# Editing a three-helix minibinder against a gene transfer agent protein

A proline sits within a helix on this target's surface, offering a small, rigid ring with no backbone NH to donate a hydrogen bond. Around it lie nonpolar side chains, a few charged ones and a second proline on a strand. The target is a gene transfer agent family protein from the Rhizobium/Agrobacterium group, possibly just one domain of it.

Target sequence: MTPPKSLGEVTLPFGDGEYTFNLTWELACSWERDNGRSLFSTFNQMVQARAAMLIDIRSILHLGLVGGGMTPIEATSKVKTWVENRPIAESMPTVLTVVESFLFGTDKDVDTADG

The starting binder has 94 residues: GDDDDESDEEARKRLKKARKRVRKNIPKLAKRLEKAVKILGFPAKQAKQFEATFEELGQRLVSSAKSAEEVLAVEAFKKAIVEWIEELAEAKLQ

Structure prediction before any mutation:
């Protein structure tokens, strides 16, 4: 399956700096396979219920960093330091933006870039 | 019929007004988000990054929406995100 043409890539504050996140089609599919749940439904439930599973916050940010080019080992270290060892509220703006960029930003980037 | 043209024109005007209003409201929501993330501990430069990204994504969603209901749904969803982050910020202050 070919990944979507659009790029959900976004650079966001995370931990001690700015990092590139790109929750790609393939990584999102892997997330759904590993978790047995729809990413879209999970996102809607998060916003609607104002609640998120800790493991979802961590796994989405990890995959976003890997999709943005970070090695899996480095991404694991980063989420340990800045998600697991920090108040979880600090991760919420970043994780919501990563998922939103994947779900909703795909067609717009193509429209504005190429004309 | 004749009634279809009158109803369609009124619906089109409401869509245009809703779109203009939501485009103006997205930056205001983004500013609220910036303030909330500062309370959560982000420095001013990082809070500005969240504001800019939030606004960019919101304006893209508004531009992609093709009906007044879709435009209003974008606003409601973006507002829900801001309100959640504001709730987290408020809880930290307690």

Each mutant is made from the running best and compared with it. Every structure here, and every gain, loss or tie, is a computed estimate rather than a measurement.

## F50L

Can leucine stand in for an aromatic ring? The binder's F50, on helix 2, touches both target prolines, P13 and P93, along with T94.

Prediction: The modelled interface deteriorates. Leucine keeps only P93, though the binder's F42 now reaches that proline too. The smaller side chain probably cannot span the gap between the target's strand and helix.

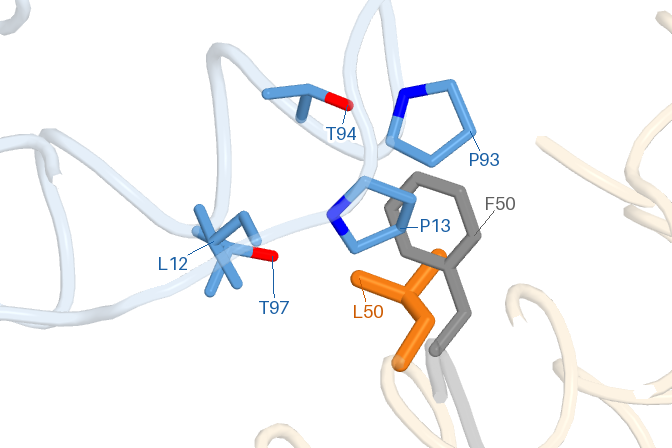
F50L near target L12, P13, P93, T94 and T97, with the old side chain gray, the new one orange and target residues blue. In every panel, a dashed line is a polar contact in that particular model; the text counts only contacts that most of the models share.

## L40F

What does a larger side chain do at binder position 40? L40, on helix 1, rests against the target's P93.

Prediction: The effect is strongly negative. Phenylalanine keeps P93 and adds target A89, while the binder's R60 gains a hydrogen bond to the backbone of target D107. These contacts do not explain the loss, though the ring may be too bulky here.

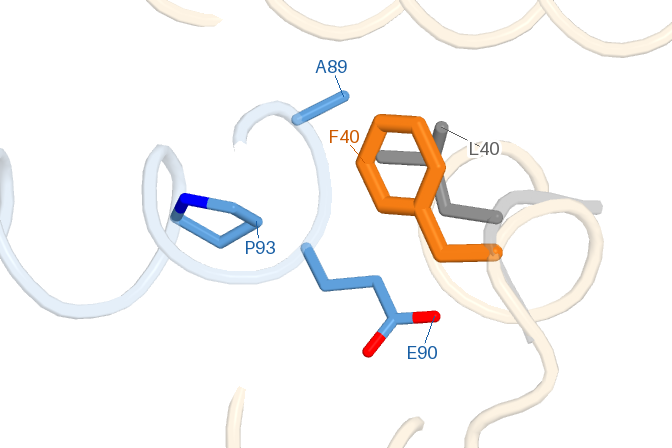
L40F beside target A89, E90 and P93.

## E83L

What happens when a charge gives way to leucine? The binder's E83, on helix 3, forms a salt bridge with the target's R50.

Prediction: The effect is neutral. Leucine only grazes R50. The lost bridge may be worth little because the binder's E87 also pairs with that arginine.

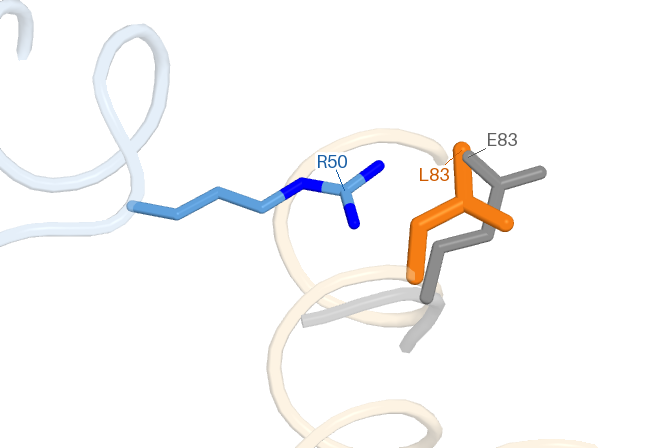
E83L with target R50.

## L61W

How does tryptophan fare on helix 2? The binder's L61 lies against the target's F104.

Prediction: This edit is expected to enhance affinity, and it enters the running best. Tryptophan contacts the same F104, so no new partner accounts for the gain. Its broad ring may cover the phenylalanine more fully.

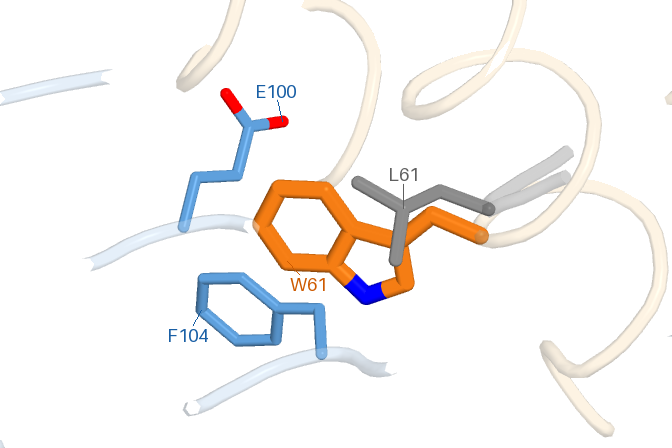
L61W next to target E100 and F104.

## Q49T and W84F

What comes of shrinking two binder residues at once? Q49, on helix 2, touches target P13 and E18 and hydrogen-bonds to the backbone of T11. W84, on helix 3, contacts target M46, V47, R50, A51, M92 and L96.

Prediction: The modelled interface improves, and both edits are carried forward. Threonine keeps P13 and hydrogen-bonds to E18 in place of T11. Phenylalanine gives up V47 and A51 but retains the rest, and the binder's F77 picks up target Q48. The smaller residues may settle more comfortably, but neither can be credited alone.

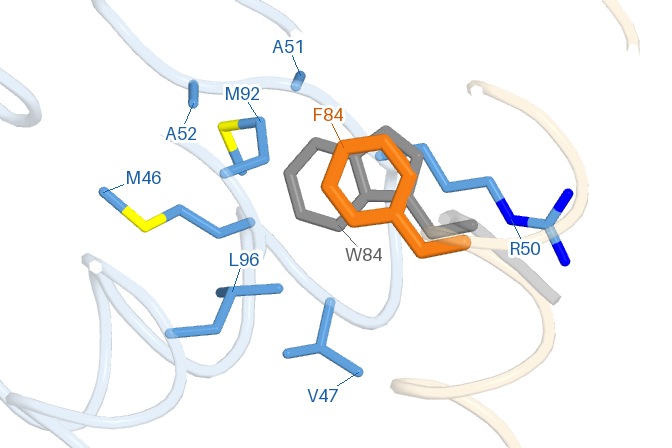
W84F among target M46, V47, R50, A51, M92 and L96.

## F77R

Can a charged residue replace a ring on helix 3? The binder's F77 touches target F43, N44, V47 and Q48.

Prediction: The effect is positive, so F77R joins the running best. Arginine keeps F43, trades the other partners for F104 and E100, and forms a salt bridge with E100. It probably suits this spot because its long stem can lie against aromatic rings while its tip meets the acid. Elsewhere, the binder's L57 loses target E100 and S101, while L40 gains A89 and F42 gains E90.

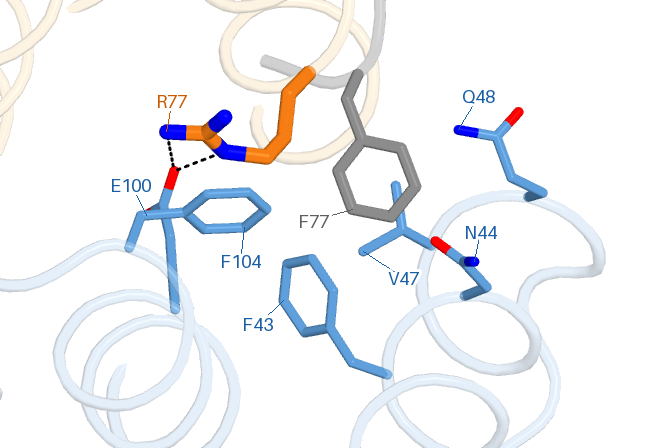
F77R with target F43, N44, V47, Q48, E100 and F104.

## L88Y

How does tyrosine compare with leucine at binder position 88? L88, on helix 3, sits against target A89 and M92.

Prediction: The modelled interface holds steady, and the edit is not kept. Tyrosine has the same two partners. Nearby, the binder's I81 gains target L96 and E100, while I85 loses M92. There seems to be room for a ring, but little reward for it.

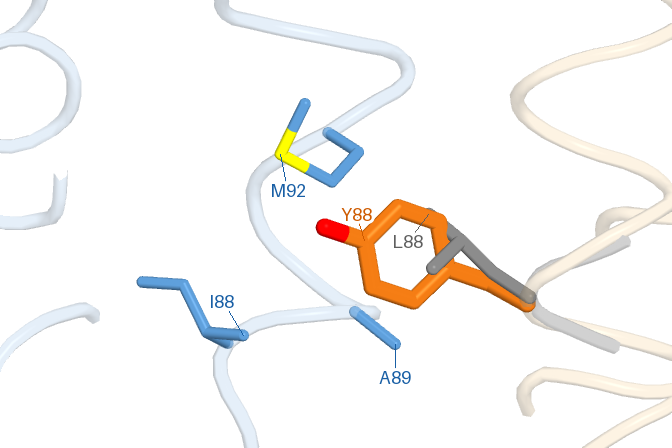
L88Y beside target I88, A89 and M92.

## T49S and I85V

What if two binder side chains each lose a carbon? T49 touches target P13 and E18 and hydrogen-bonds to the latter. I85, on helix 3, contacts target M92 and P93.

Prediction: Affinity is expected to stay about the same, so the running best stands. Serine preserves the P13 contact and the hydrogen bond, while valine keeps P93 but loses M92. The hydroxyl and the proline contacts may be the useful features, and they survive.

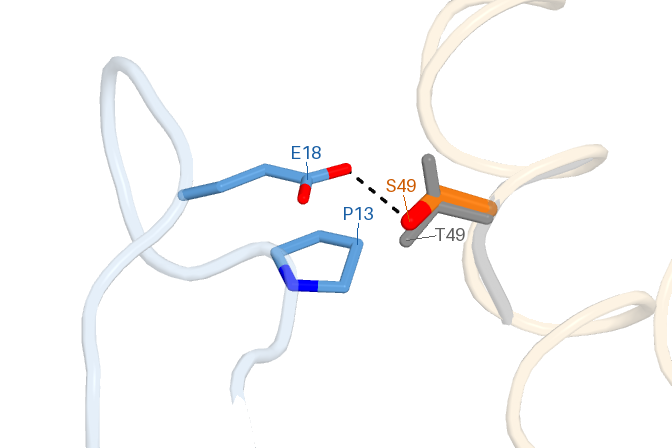
T49S with target P13 and E18.

## R60M and E83D

How does the binder respond to edits at two charged positions? R60, on helix 2, hydrogen-bonds to the backbone of target T106, and E83 pairs with target R50.

Prediction: The net effect is neutral, and neither edit is retained. Methionine replaces the hydrogen bond with contacts to target T106 and D107. The shorter aspartate hardly reaches R50. As with E83L, that salt bridge appears dispensable.

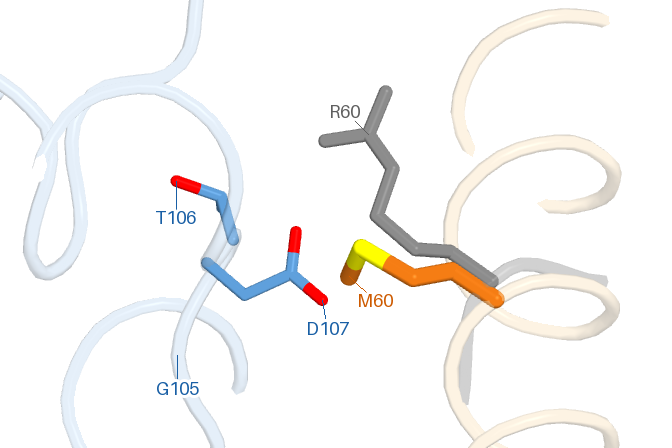
R60M along target G105, T106 and D107.

## F42D

What does an acid do in the loop between the binder's first two helices? F42 lies against target P13 and E90.

Prediction: This edit is expected to reduce affinity. Aspartate finds no lasting partner on the target. It probably leaves P13 less covered, and its charge may be unwelcome near E90.

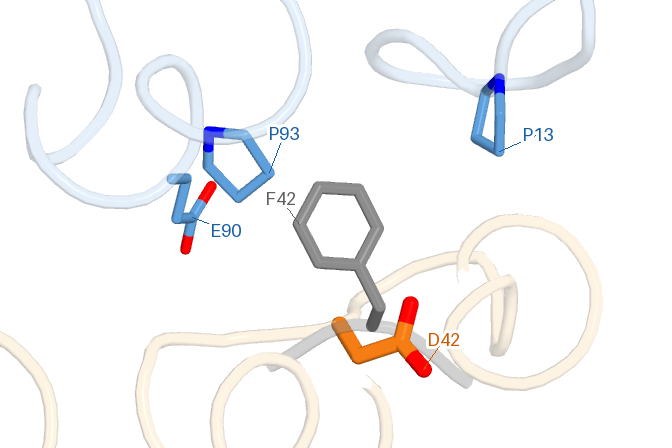
F42D near target P13, E90 and P93.

## F50G and E83F

What follows from removing a ring at one binder position and adding one at another? F50 touches target P13 and P93, while E83 bridges to the target's R50.

Prediction: The modelled interface deteriorates sharply. Glycine scarcely meets P13, the new phenylalanine only brushes R50, and the binder's F84 loses target L96. F50G is the likelier cause, since other edits at 83 are tolerated and glycine both leaves a gap and tends to loosen helices. This pair cannot prove it, however.

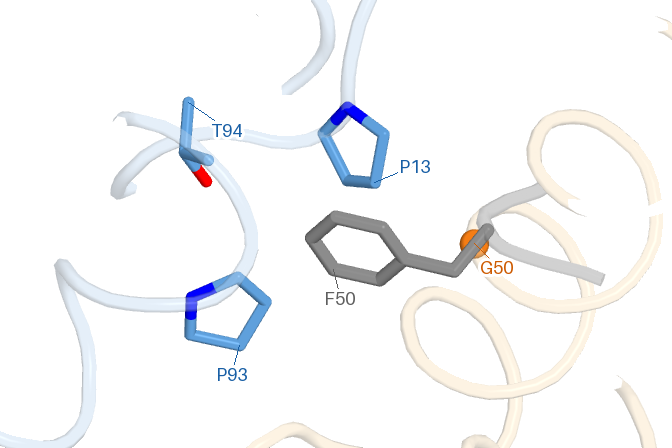
F50G facing target P13, P93 and T94.

## F42M and F50I

Can two nonaromatic, hydrophobic residues take over from the binder's phenylalanines? F42 contacts target P13 and E90, and F50 contacts P13 and P93.

Prediction: A large drop in affinity is expected. Each replacement keeps only P13, and the binder's L40 also comes away from P93. The edits cannot be separated, but all three substitutions at position 50 lose at least one proline contact, suggesting that the ring's reach matters.

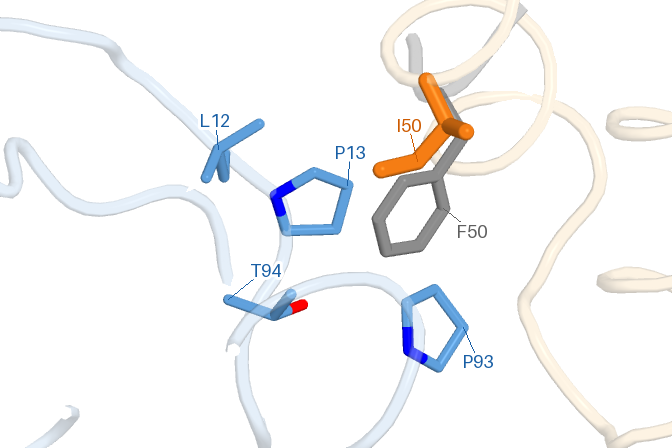
F50I among target L12, P13, P93 and T94.

## T53K and W61V

What happens when one helix 2 residue grows and another shrinks? The binder's T53 touches target L12. In the running best, W61 covers target E100, S101, F104 and G105 and hydrogen-bonds to the backbone of the last two.

Prediction: The modelled interface comes out about even, and the pair is set aside. Valine keeps only F104, while lysine contacts V10 as well as L12. The binder's L57 regains target E100, and I85 gains L96. These additions may offset the missing tryptophan, or it may matter less in this version of the binder.

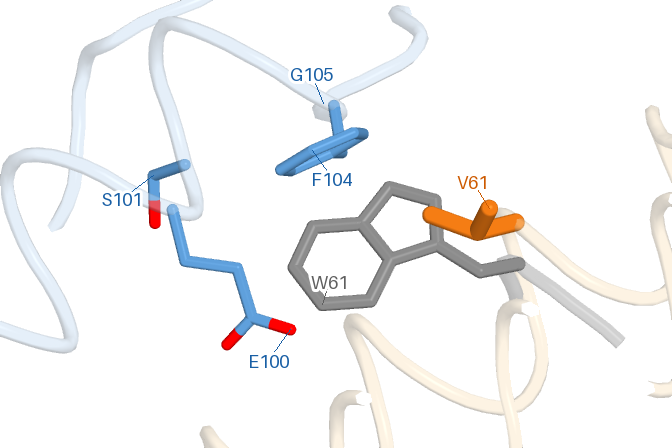
W61V with target E100, S101, F104 and G105.

## E87Y

Can a ring substitute for an ion pair? The binder's E87, on helix 3, forms a salt bridge with the target's R50.

Prediction: The effect is neutral, leaving the running best unchanged. Tyrosine lies against R50, and the bridge from the binder's E83 disappears too. Aromatic rings can interact well with arginine, which may compensate, or the bridges may simply contribute little.

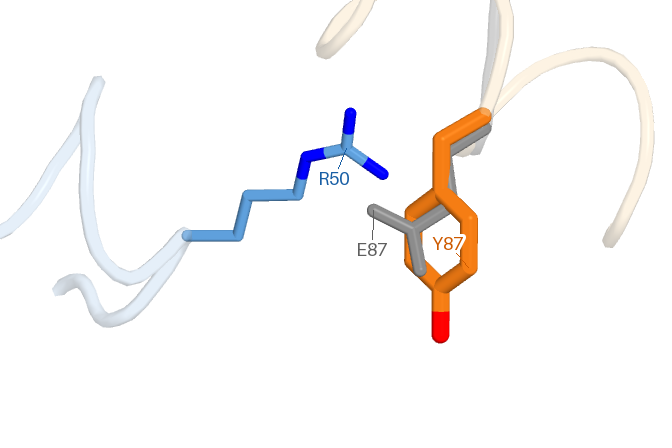
E87Y beside target R50.

## L57F

How does phenylalanine fit at binder position 57? L57, on helix 2, now touches target T106.

Prediction: No real change in affinity is expected, and leucine stays. The ring contacts target V10 and S101 instead. The binder's R60 settles against T106, while F42 loses target E90. This looks like an even exchange of partners.

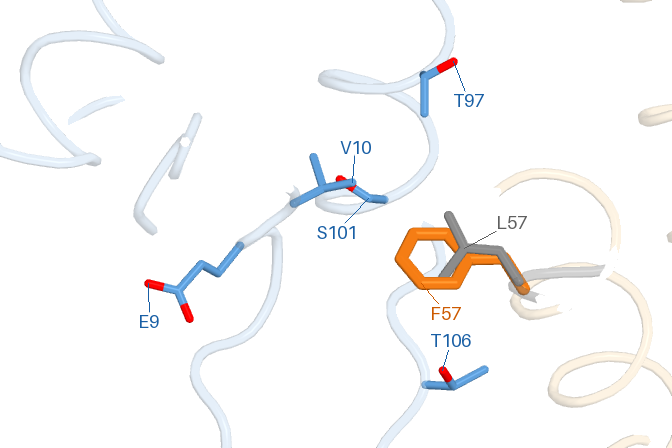
L57F among target E9, V10, T97, S101 and T106.

## V37F

What does a ring do in place of a valine on helix 1? The binder's V37 rests against target P93.

Prediction: The effect is strongly negative. Phenylalanine still touches P93, but the binder's L40 loses both that proline and A89. The extra bulk probably pushes helix 1 out of position.

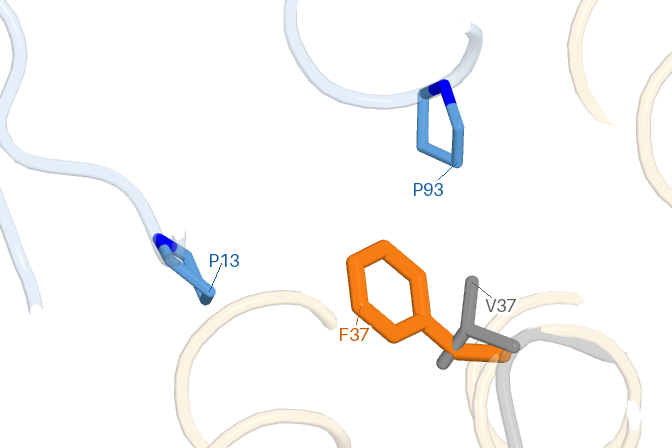
V37F near target P13 and P93.

## What this target wants from a binder

The best design carries L61W, Q49T, W84F and F77R. Its modelled interface is greatly improved over the start and is predicted with confidence.

Final sequence: GDDDDESDEEARKRLKKARKRVRKNIPKLAKRLEKAVKILGFPAKQAKTFEATFEELGQRWVSSAKSAEEVLAVEARKKAIVEFIEELAEAKLQ

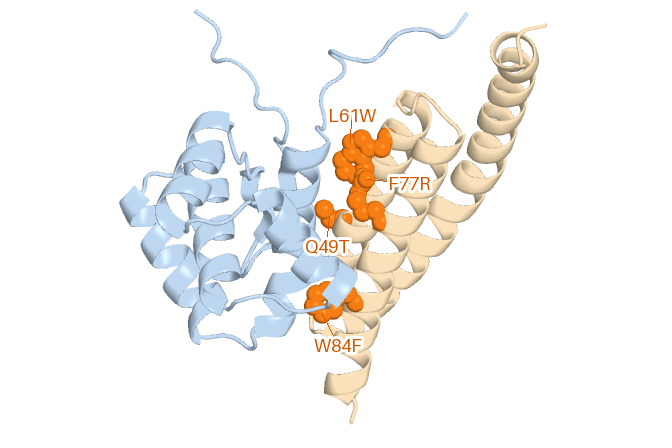
The final complex, with the target pale blue, the binder pale orange and side chains that differ from the start as orange spheres.

The predictions favor close nonpolar cover for the target's two prolines. That means phenylalanine at binder position 50 to span P13 and P93, phenylalanine rather than an acid at 42, and the compact V37 and L40 beside P93.

Around target E100 and F104, they favor arginine at binder position 77 and tryptophan over leucine at 61, although valine there ties when paired with T53K. A small hydroxyl residue at 49, facing target E18, and phenylalanine at 84, against target M46, M92 and L96, are supported as a pair.

Binder positions 57, 60, 83, 85, 87 and 88 accept some variation without a predicted gain, and the salt bridges to target R50 appear optional. What the predictions disfavor is crowding P93 with rings at 37 or 40, putting aspartate at 42, or shrinking the side chain at 50.